# Fitting a nanobody to ribosomal protein bL28

An aspartate in a loop between two strands puts a negative charge at one end of this site on bL28, a protein of the large ribosomal subunit.

Target sequence: MSRVCELSGKAPMTGNTVSHANNKSRRRFLPNLNDVTLISDVLGQSFKLRISAAALRTVDHRGGLDAFLAKAKDDELSVKARAIKKEIEKAQATAA

Starting nanobody: QVKLEESGGGLVQAGGSLRLSCAASERTFNTYAVAWFRQAPGAEREFVAVIRRSDDRTYYADSVKGRFTISRDNAKVTVYLQMNNLKREDTAVYFCAVIKRKPYILNEGRFDYWGQGTQVTVSS

The predicted pose of the binder on its target:
């Protein structure tokens, strides 16, 4: 069901290219989503999100969850990740 | 070399409390954070709590928030995990670990040194 990367919106490479003629070998392809615990310094909290290895590398490159979410498009984020982004924006606006 | 030694584990009734200690060598002063993880039988090791060295900020897994408190005694180079209102689900081997890189990501593969673990068993 919701086997989509929470930070990029990309589905795992699974049955989306399904052919009804030969699905046996493709049914054993498992998505590479991992549960990852990420810190938000702005919110003073950690969050557990299910994300792809590619998204994790992007989080590392940008220097953490707060920096990642600052540049993320809302339609690429899960409901949970979008809520985190909005809380970060709210916290930063209040501190200003 | 960083050396970590956990203590304080044991058998406790549900609703009870325990305080775990993680004693570390002086070389842990070169680390960014100290964390507690736990592993129940047949399960993957999971993050519990972390305290960051630079600013003493603390972060918790949702399952223990409000019940567990991580703290540090700089005079003794010791990190504690106070565990209150213990539940059967808290039964696990508890490990302390240190990370030498910036702790944006708190998964076990990010941690550089590990203690040997201390058993916590919560009975009803």
């Amino acid at each position: 069901m919701s086997r989509v990367c929470e930070l990029s919106g990309k589905a795992p490479m699974t049955g989306n290219t399904v052919s009804h003629a030969n699905n046996k070998s493709r049914r054993r392809f498992l998505p590479n989503l991992n549960d990852v615990t990420l810190i938000s310094d702005v919110l003073g909290q950690s969050f557990k999100l299910r994300i792809s290895a590619a998204a994790l590398r992007t989080v590392d490159h940008r220097g953490g969850l707060d920096a990642f979410l600052a540049k993320a498009k809302d339609d690429e984020l899960s409901v949970k990740a979008r809520a985190i982004k909005k809380e970060i924006e709210k916290a930063q606006a209040t501190a200003a | 070399q960083v050396k970590l030694e956990e203590s304080g584990g044991g058998l406790v009734q549900a609703g009870g409390s325990l305080r775990l200690s993680c004693a570390a060598s002086e070389r842990t002063f070169n680390t960014y954070a100290v964390a507690w993880f736990r592993q129940a039988p047949g399960a993957e090791r999971e993050f519990v709590a972390v305290i960051r060295r630079s600013d003493d900020r603390t972060y918790y897994a949702d399952s223990v928030k409000g019940r567990f408190t991580i703290s540090r005694d700089n005079a003794k180079v010791t990190v504690y995990l106070q565990m209150n209102n213990l539940k059967r689900e808290d039964t696990a081997v508890y490990f302390c670990a240190v990370i030498k890189r910036k702790p944006y990501i708190l998964n076990e593969g990010r941690f550089d040194y590990w203690g040997q673990g201390t058993q916590v068993t919560v009975s009803s």

Numbering runs sequentially along each chain, without an antibody scheme. The aspartate is the target's D41. The site also includes a strand carrying T37, L38 and I39, a helix carrying L56, V59 and D60, and a loop at G63 and G64.

All structures and outcomes here are model predictions, and experiments might show something different. Each round edits the incumbent, the best binder so far, and is judged against it.

## CDR3 and CDR2 along the target's strand

Round 1. How would you categorise Y59→F/Y104→G/L106→Q: affinity-enhancing, affinity-reducing or affinity-neutral?

Result: Predicted to be strongly affinity-reducing. In CDR2, Y59 lies against the target's I39 and G44 to S46 and hydrogen-bonds to D41. In CDR3, Y104 and L106 form backbone hydrogen bonds with the target's I39 and T37. The edits remove a hydroxyl, an aromatic side chain and a hydrophobic one together, and the binder can no longer be placed reliably. The starting design stays.

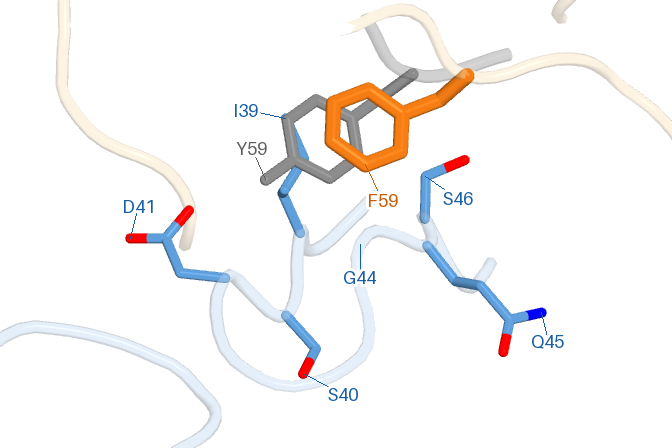
Y59→F near the target's I39, D41 and G44 to S46, with the old side chain gray, the new one orange and target residues blue. Throughout, dashed lines are the polar contacts of just the one model drawn; the discussion ignores those that don't recur across predictions.

Round 2. Would I99→V/Y104→L, both in CDR3, make the binder better?

Result: Probably, yes; predicted binding improves, and this becomes the incumbent. L104 keeps the backbone bond to the target's I39 and rests against I39 and G64, giving up tyrosine's hydrogen bond to G63. The binder's K102 gains a salt bridge to D41 and its I105 reaches the target's V59, although its D55 comes close to the like-charged D41. Position 99 makes no lasting contact, so a better leucine fit is plausible but not isolated.

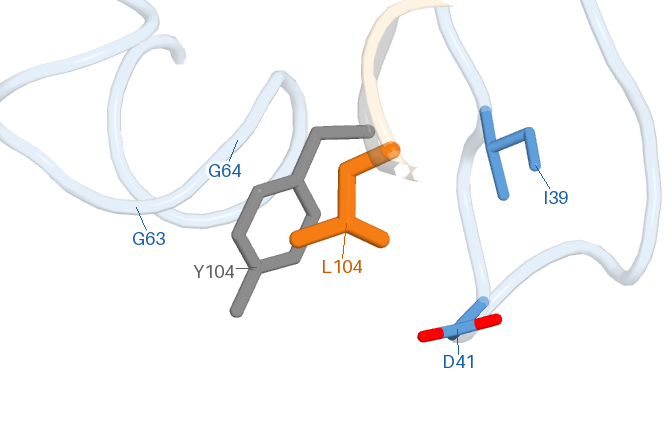
Y104→L beside the target's I39, G63 and G64.

Round 3. True or false: P103→Y/L104→G changes predicted binding very little.

Result: False; it deteriorates sharply. The binder's P103 only grazes the target's I39, while L104 nestles against it. Replacing proline and introducing glycine may make CDR3 too flexible, besides removing leucine's contacts. No dependable binding mode emerges, and the edits are dropped.

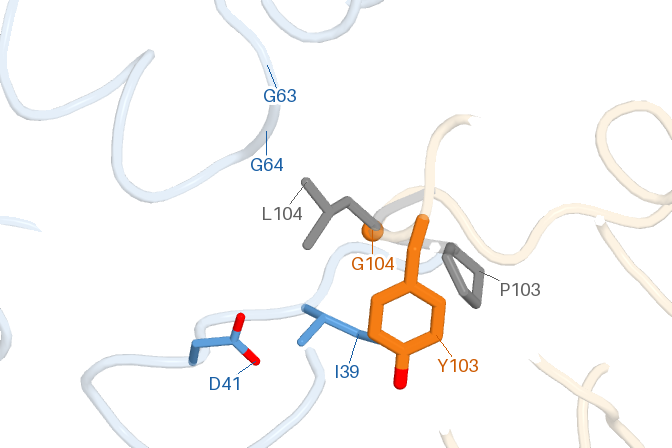
P103→Y/L104→G near the target's I39, G63 and G64.

Round 4. Is the I105→L/L106→N version a better binder than the incumbent?

Result: No, it is predicted to be far poorer and is discarded. I105 fits against the target's L38, L56, V59 and D60, and L106 covers T37 and I39. Changed branching at one position and a polar amide at the next may spoil this largely hydrophobic fit, but the variant's placement is too uncertain to tell.

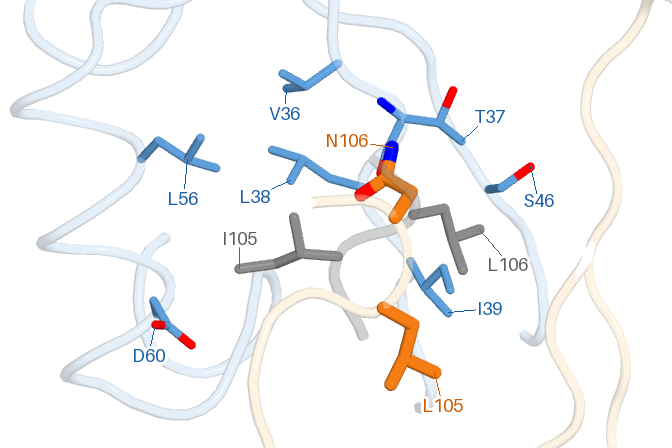
I105→L/L106→N among the target's T37, L38, I39, L56 and D60.

## Around the aspartates D41 and D60

Round 5. In the model, does R52→K/Y59→I/R110→L tighten or loosen the complex?

Result: It loosens the modelled complex greatly, so the incumbent stands. R52 and Y59 in CDR2 both bond to the target's D41, and R110 in CDR3 pairs with D60. Lysine keeps its charge, but isoleucine and leucine cannot supply those polar links. With no trustworthy arrangement to inspect, the edits cannot be separated.

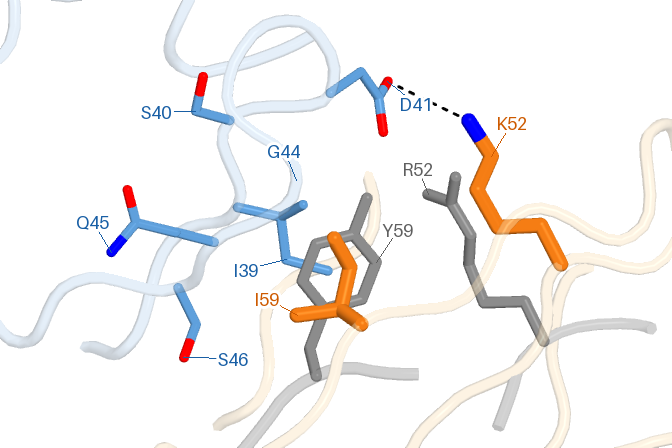
R52→K/Y59→I near the target's I39, D41 and G44 to S46.

Round 6. Is Y59→K/K102→D affinity-enhancing, affinity-reducing or affinity-neutral?

Result: Strongly affinity-reducing in the prediction, and not kept. The binder loses Y59's ring, and an acid replaces the lysine that pairs with the target's D41. Repulsion and lost surface contact are both reasonable suspects, though the model finds no convincing way to dock this variant.

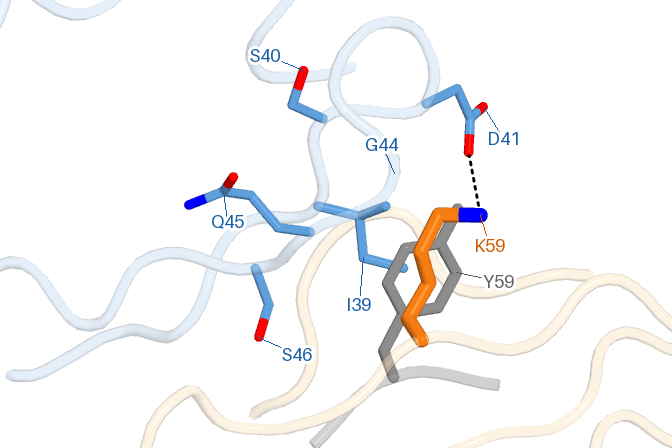
Y59→K beside the target's I39, D41 and G44 to S46.

Round 7. Would R57→K/R110→M improve the binder?

Result: Probably not; predicted binding is worse, and the edits are dropped. R57 in CDR2 holds both the side chain and the backbone of the target's D41, whereas lysine hardly reaches it. M110 likewise only brushes D60. The binder's R101 takes over the salt bridge to D60, apparently without making up the loss. At 57, positive charge alone does not preserve arginine's contacts.

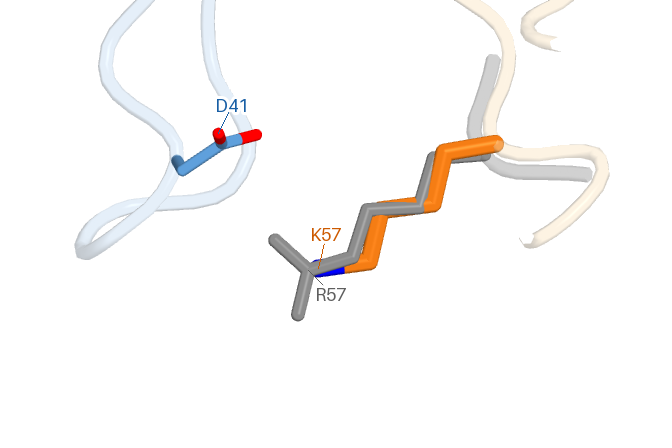
R57→K beside the target's D41.

Round 8. True or false: Y59→I/L104→I leaves predicted binding almost unchanged.

Result: False; it deteriorates, and the incumbent remains. I59 still lies against the target but cannot hydrogen-bond to D41. I104 loses the backbone bond to the target's I39 and shifts toward V59 and D60, which the binder's I105 no longer touches. Branching next to the backbone may seat CDR3 differently, though either edit could explain the decline.

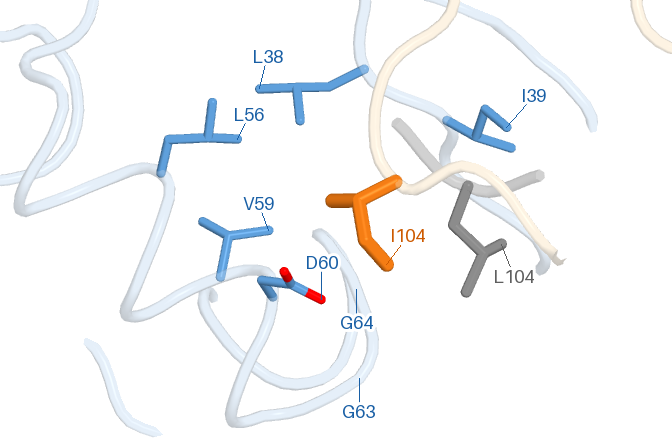
L104→I among the target's I39, V59, D60, G63 and G64.

Round 9. Does the N30→S/R101→G/K102→R version bind better than the incumbent?

Result: Yes, it is the better binder by prediction and becomes the incumbent. R102 keeps the salt bridge to the target's D41. G101 gives up a marginal contact with D60, and position 30 in CDR1 has no steady contact in either form. Arginine's broad charged group may suit D41, or glycine may ease the loop's shape; the contacts do not settle it.

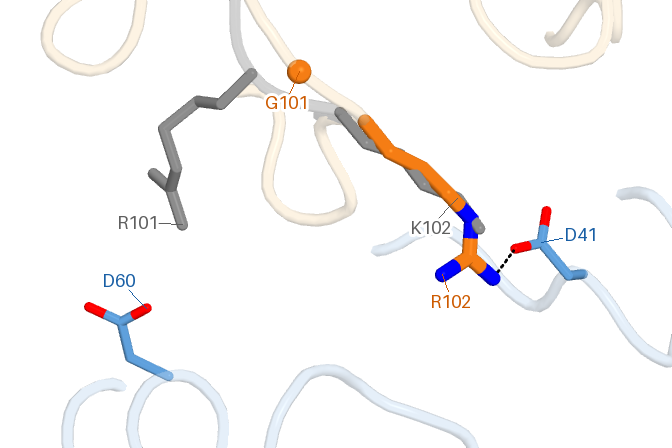
R101→G/K102→R with the target's D41 and D60.

## The margins of the interface

Round 10. Does A33→S/S54→G tighten or loosen the modelled complex?

Result: Neither; predicted binding is about the same, and the incumbent is retained. These CDR1 and CDR2 positions make no sustained contact before or after. Elsewhere, the binder's R102 loses its salt bridge to the target's D41 while its D55 moves away from that charge, changes that may offset each other.

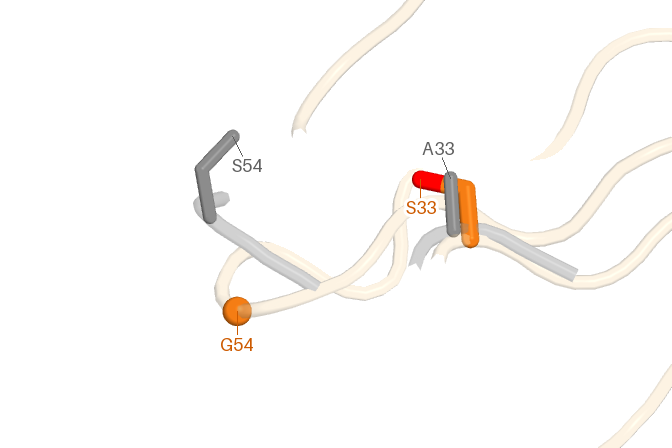
A33→S/S54→G, with no target residue close enough to draw.

Round 11. Which category fits E108→S/G109→D: affinity-enhancing, affinity-reducing or affinity-neutral?

Result: Computed to be strongly affinity-reducing, and set aside. Neither CDR3 position steadily touches the target in either version. Yet the framework's F47 and Y60 lose their contacts with the target's T37 and S46, and I105 leaves D60, even as the binder's N107 gains hydrogen bonds. Perhaps G109 permits a turn that positions the loop.

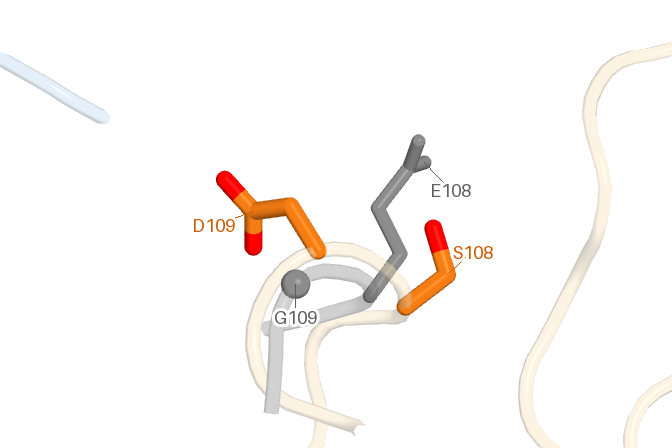
E108→S/G109→D, with no target residue near enough to show.

Round 12. Would R52→Y/R53→S, both in CDR2, make a better binder?

Result: Probably, yes; predicted binding improves, and both edits are carried forward. Y52 gives up the salt bridge to the target's D41 and only skims I39, while position 53 makes no steady contact. The binder's D55 also ends its close approach to D41, but that happens in unimproved variants too, so the contacts leave the gain unexplained. With R57 and R102 serving D41, R52 may simply be surplus.

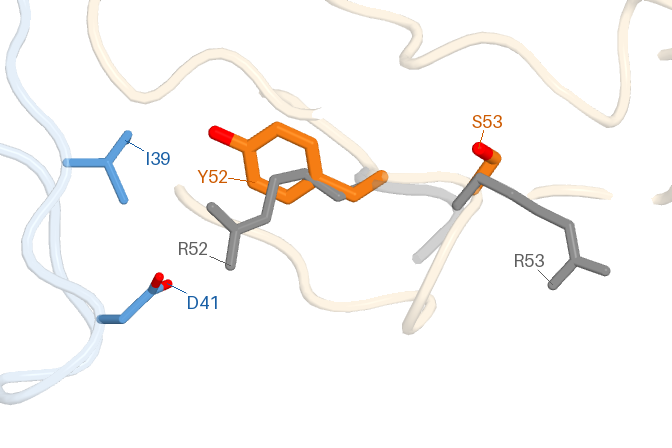
R52→Y/R53→S near the target's I39 and D41.

## The surface around I39 and G64

Round 13. True or false: Y52→T/R102→K/L104→R has little effect on predicted binding.

Result: False; it deteriorates markedly, and the incumbent holds. T52 loses touch with the target, while K102 keeps the salt bridge to D41. R104 retains the backbone bond to I39, but its side chain leaves I39 and lies against G63 and G64. Trading hydrophobic contact for a charge may be costly here.

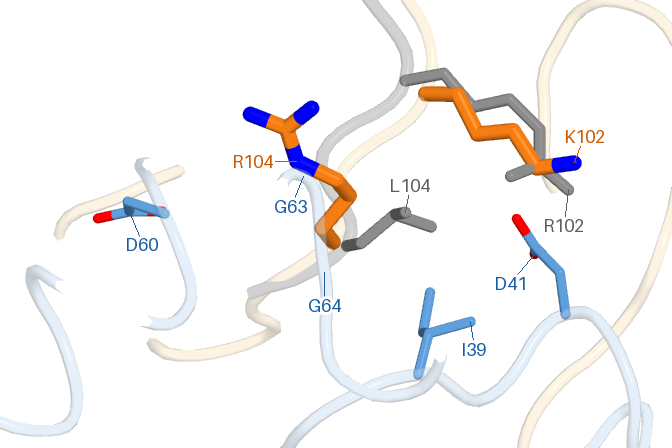
R102→K/L104→R near the target's I39, D41, G63 and G64.

Round 14. Is the L104→F/I105→V/N107→D version the better binder?

Result: No, it is predicted to be much poorer and is not adopted. F104 preserves leucine's contacts and adds the target's G63. The shorter V105 keeps L38 and L56 but misses V59 and D60, and D107 loses asparagine's faint contact with L56. An underfilled space against the helix is one possible cause, and the added negative charge another.

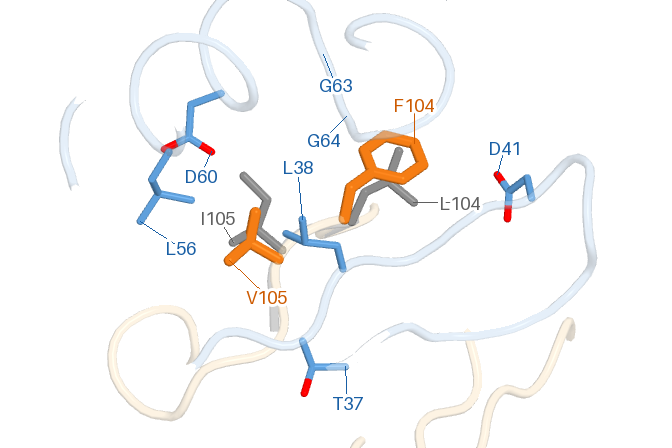
L104→F/I105→V among the target's L38, L56, D60, G63 and G64.

Round 15. Does R102→H/L104→F tighten or loosen the complex in the model?

Result: Neither; the modelled complex is about as stable, and the incumbent stays. H102 replaces the salt bridge to the target's D41 with a hydrogen bond and close contact. F104 again covers I39, G63 and G64. Phenylalanine thus appears tolerated, which points to I105→V or N107→D as the trouble in round 14.

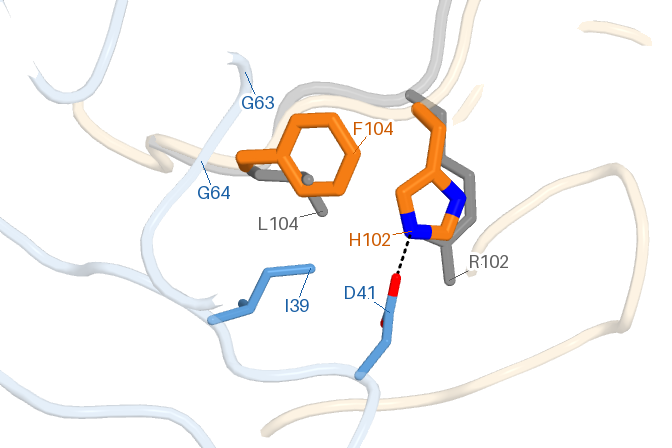
R102→H/L104→F beside the target's I39, D41, G63 and G64.

Round 16. Does Y52→H/L106→N enhance affinity, reduce it or leave it alone?

Result: It reduces predicted affinity and is dropped. H52 loses tyrosine's light contact with the target's I39. N106 keeps the backbone bond to T37 and still touches T37 and I39. The contacts change little, but a polar amide may cover that surface less favorably than leucine does.

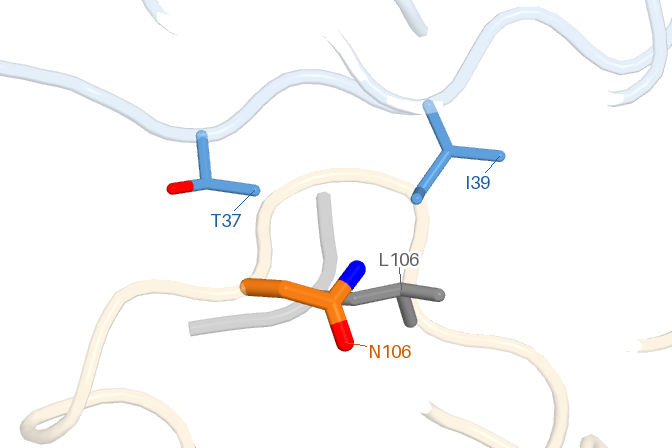
L106→N against the target's T37 and I39.

Round 17. Would Y52→S/R102→K/L104→R give a better binder?

Result: Probably not; predicted binding is far worse, so nothing is kept. S52 has no lasting contact, and K102 still pairs with the target's D41. R104 adds a hydrogen bond to the backbone of G63, but again its side chain abandons I39. This echoes round 13, without separating the shared edits from the loss of Y52.

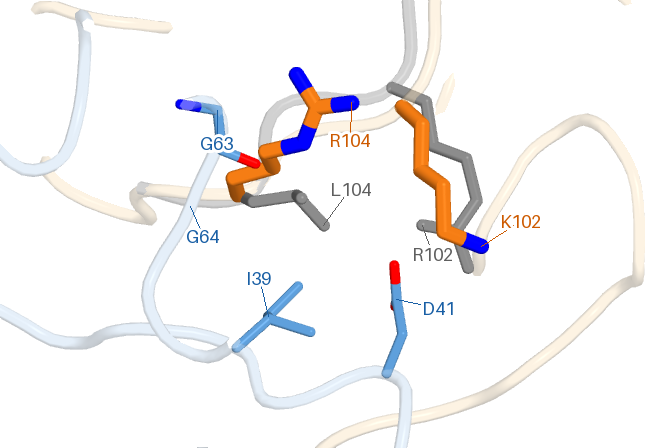
R102→K/L104→R with the target's I39, D41, G63 and G64.

Round 18. True or false: T28→S/Y52→R/L104→A barely alters predicted binding.

Result: False; it deteriorates severely, and the incumbent stands. R52 restores the salt bridge to the target's D41, and position 28 in CDR1 stays out of steady contact. A104 keeps the backbone bond to I39 but loses leucine's side-chain contacts with I39 and G64. The loss of that cover is a likely contributor.

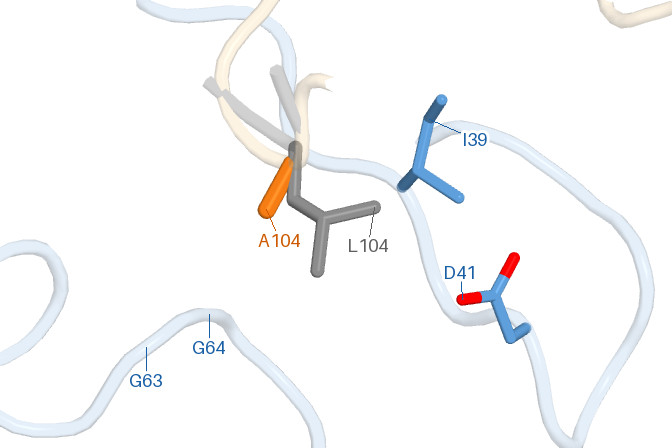
L104→A near the target's I39, G63 and G64.

## What this target wants

The best design comes from round 12. It carries N30→S/R52→Y/R53→S/I99→V/R101→G/K102→R/Y104→L and is predicted to bind far better than the start, with a confidently modelled interface.

Final nanobody: QVKLEESGGGLVQAGGSLRLSCAASERTFSTYAVAWFRQAPGAEREFVAVIYSSDDRTYYADSVKGRFTISRDNAKVTVYLQMNNLKREDTAVYFCAVVKGRPLILNEGRFDYWGQGTQVTVSS

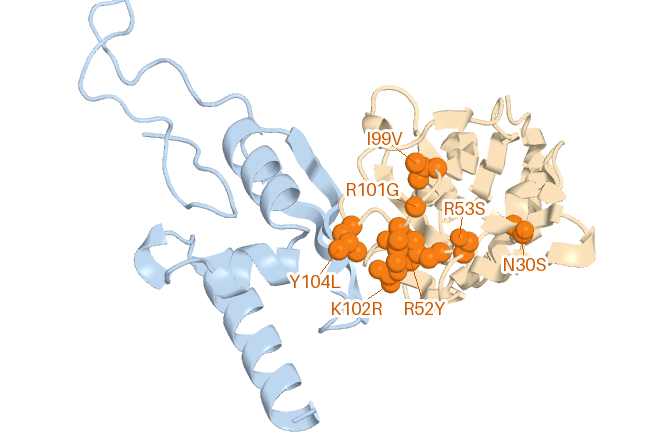
The whole final complex, with the target pale blue, the binder pale orange and side chains that differ from the start as orange spheres.

The predictions favor a hydrophobic CDR3 segment whose backbone pairs with the target's strand at T37 and I39. Leucine at 104 covers I39 and G64, with phenylalanine apparently acceptable. Isoleucine at 105 spans L38 and the helix, and leucine at 106 covers T37 and I39.

Around the target's D41, they favor arginine at 57, tyrosine at 59 for its ring and hydroxyl, and a positive or hydrogen-bonding side chain at 102. A further salt bridge from 52 appears unnecessary, and the best design has tyrosine there. The binder's R110 pairs with the target's D60, while the framework's E46, F47 and Y60 meet the target's K48, T37 and S46, respectively.

The predictions disfavor designs with a tiny, charged or beta-branched residue at 104, a shorter side chain at 105, a polar one at 106, an acid at 102 or an altered E108–G109 pair. Every round combines edits, so these preferences are inferences from patterns, and none is a proven single-residue effect.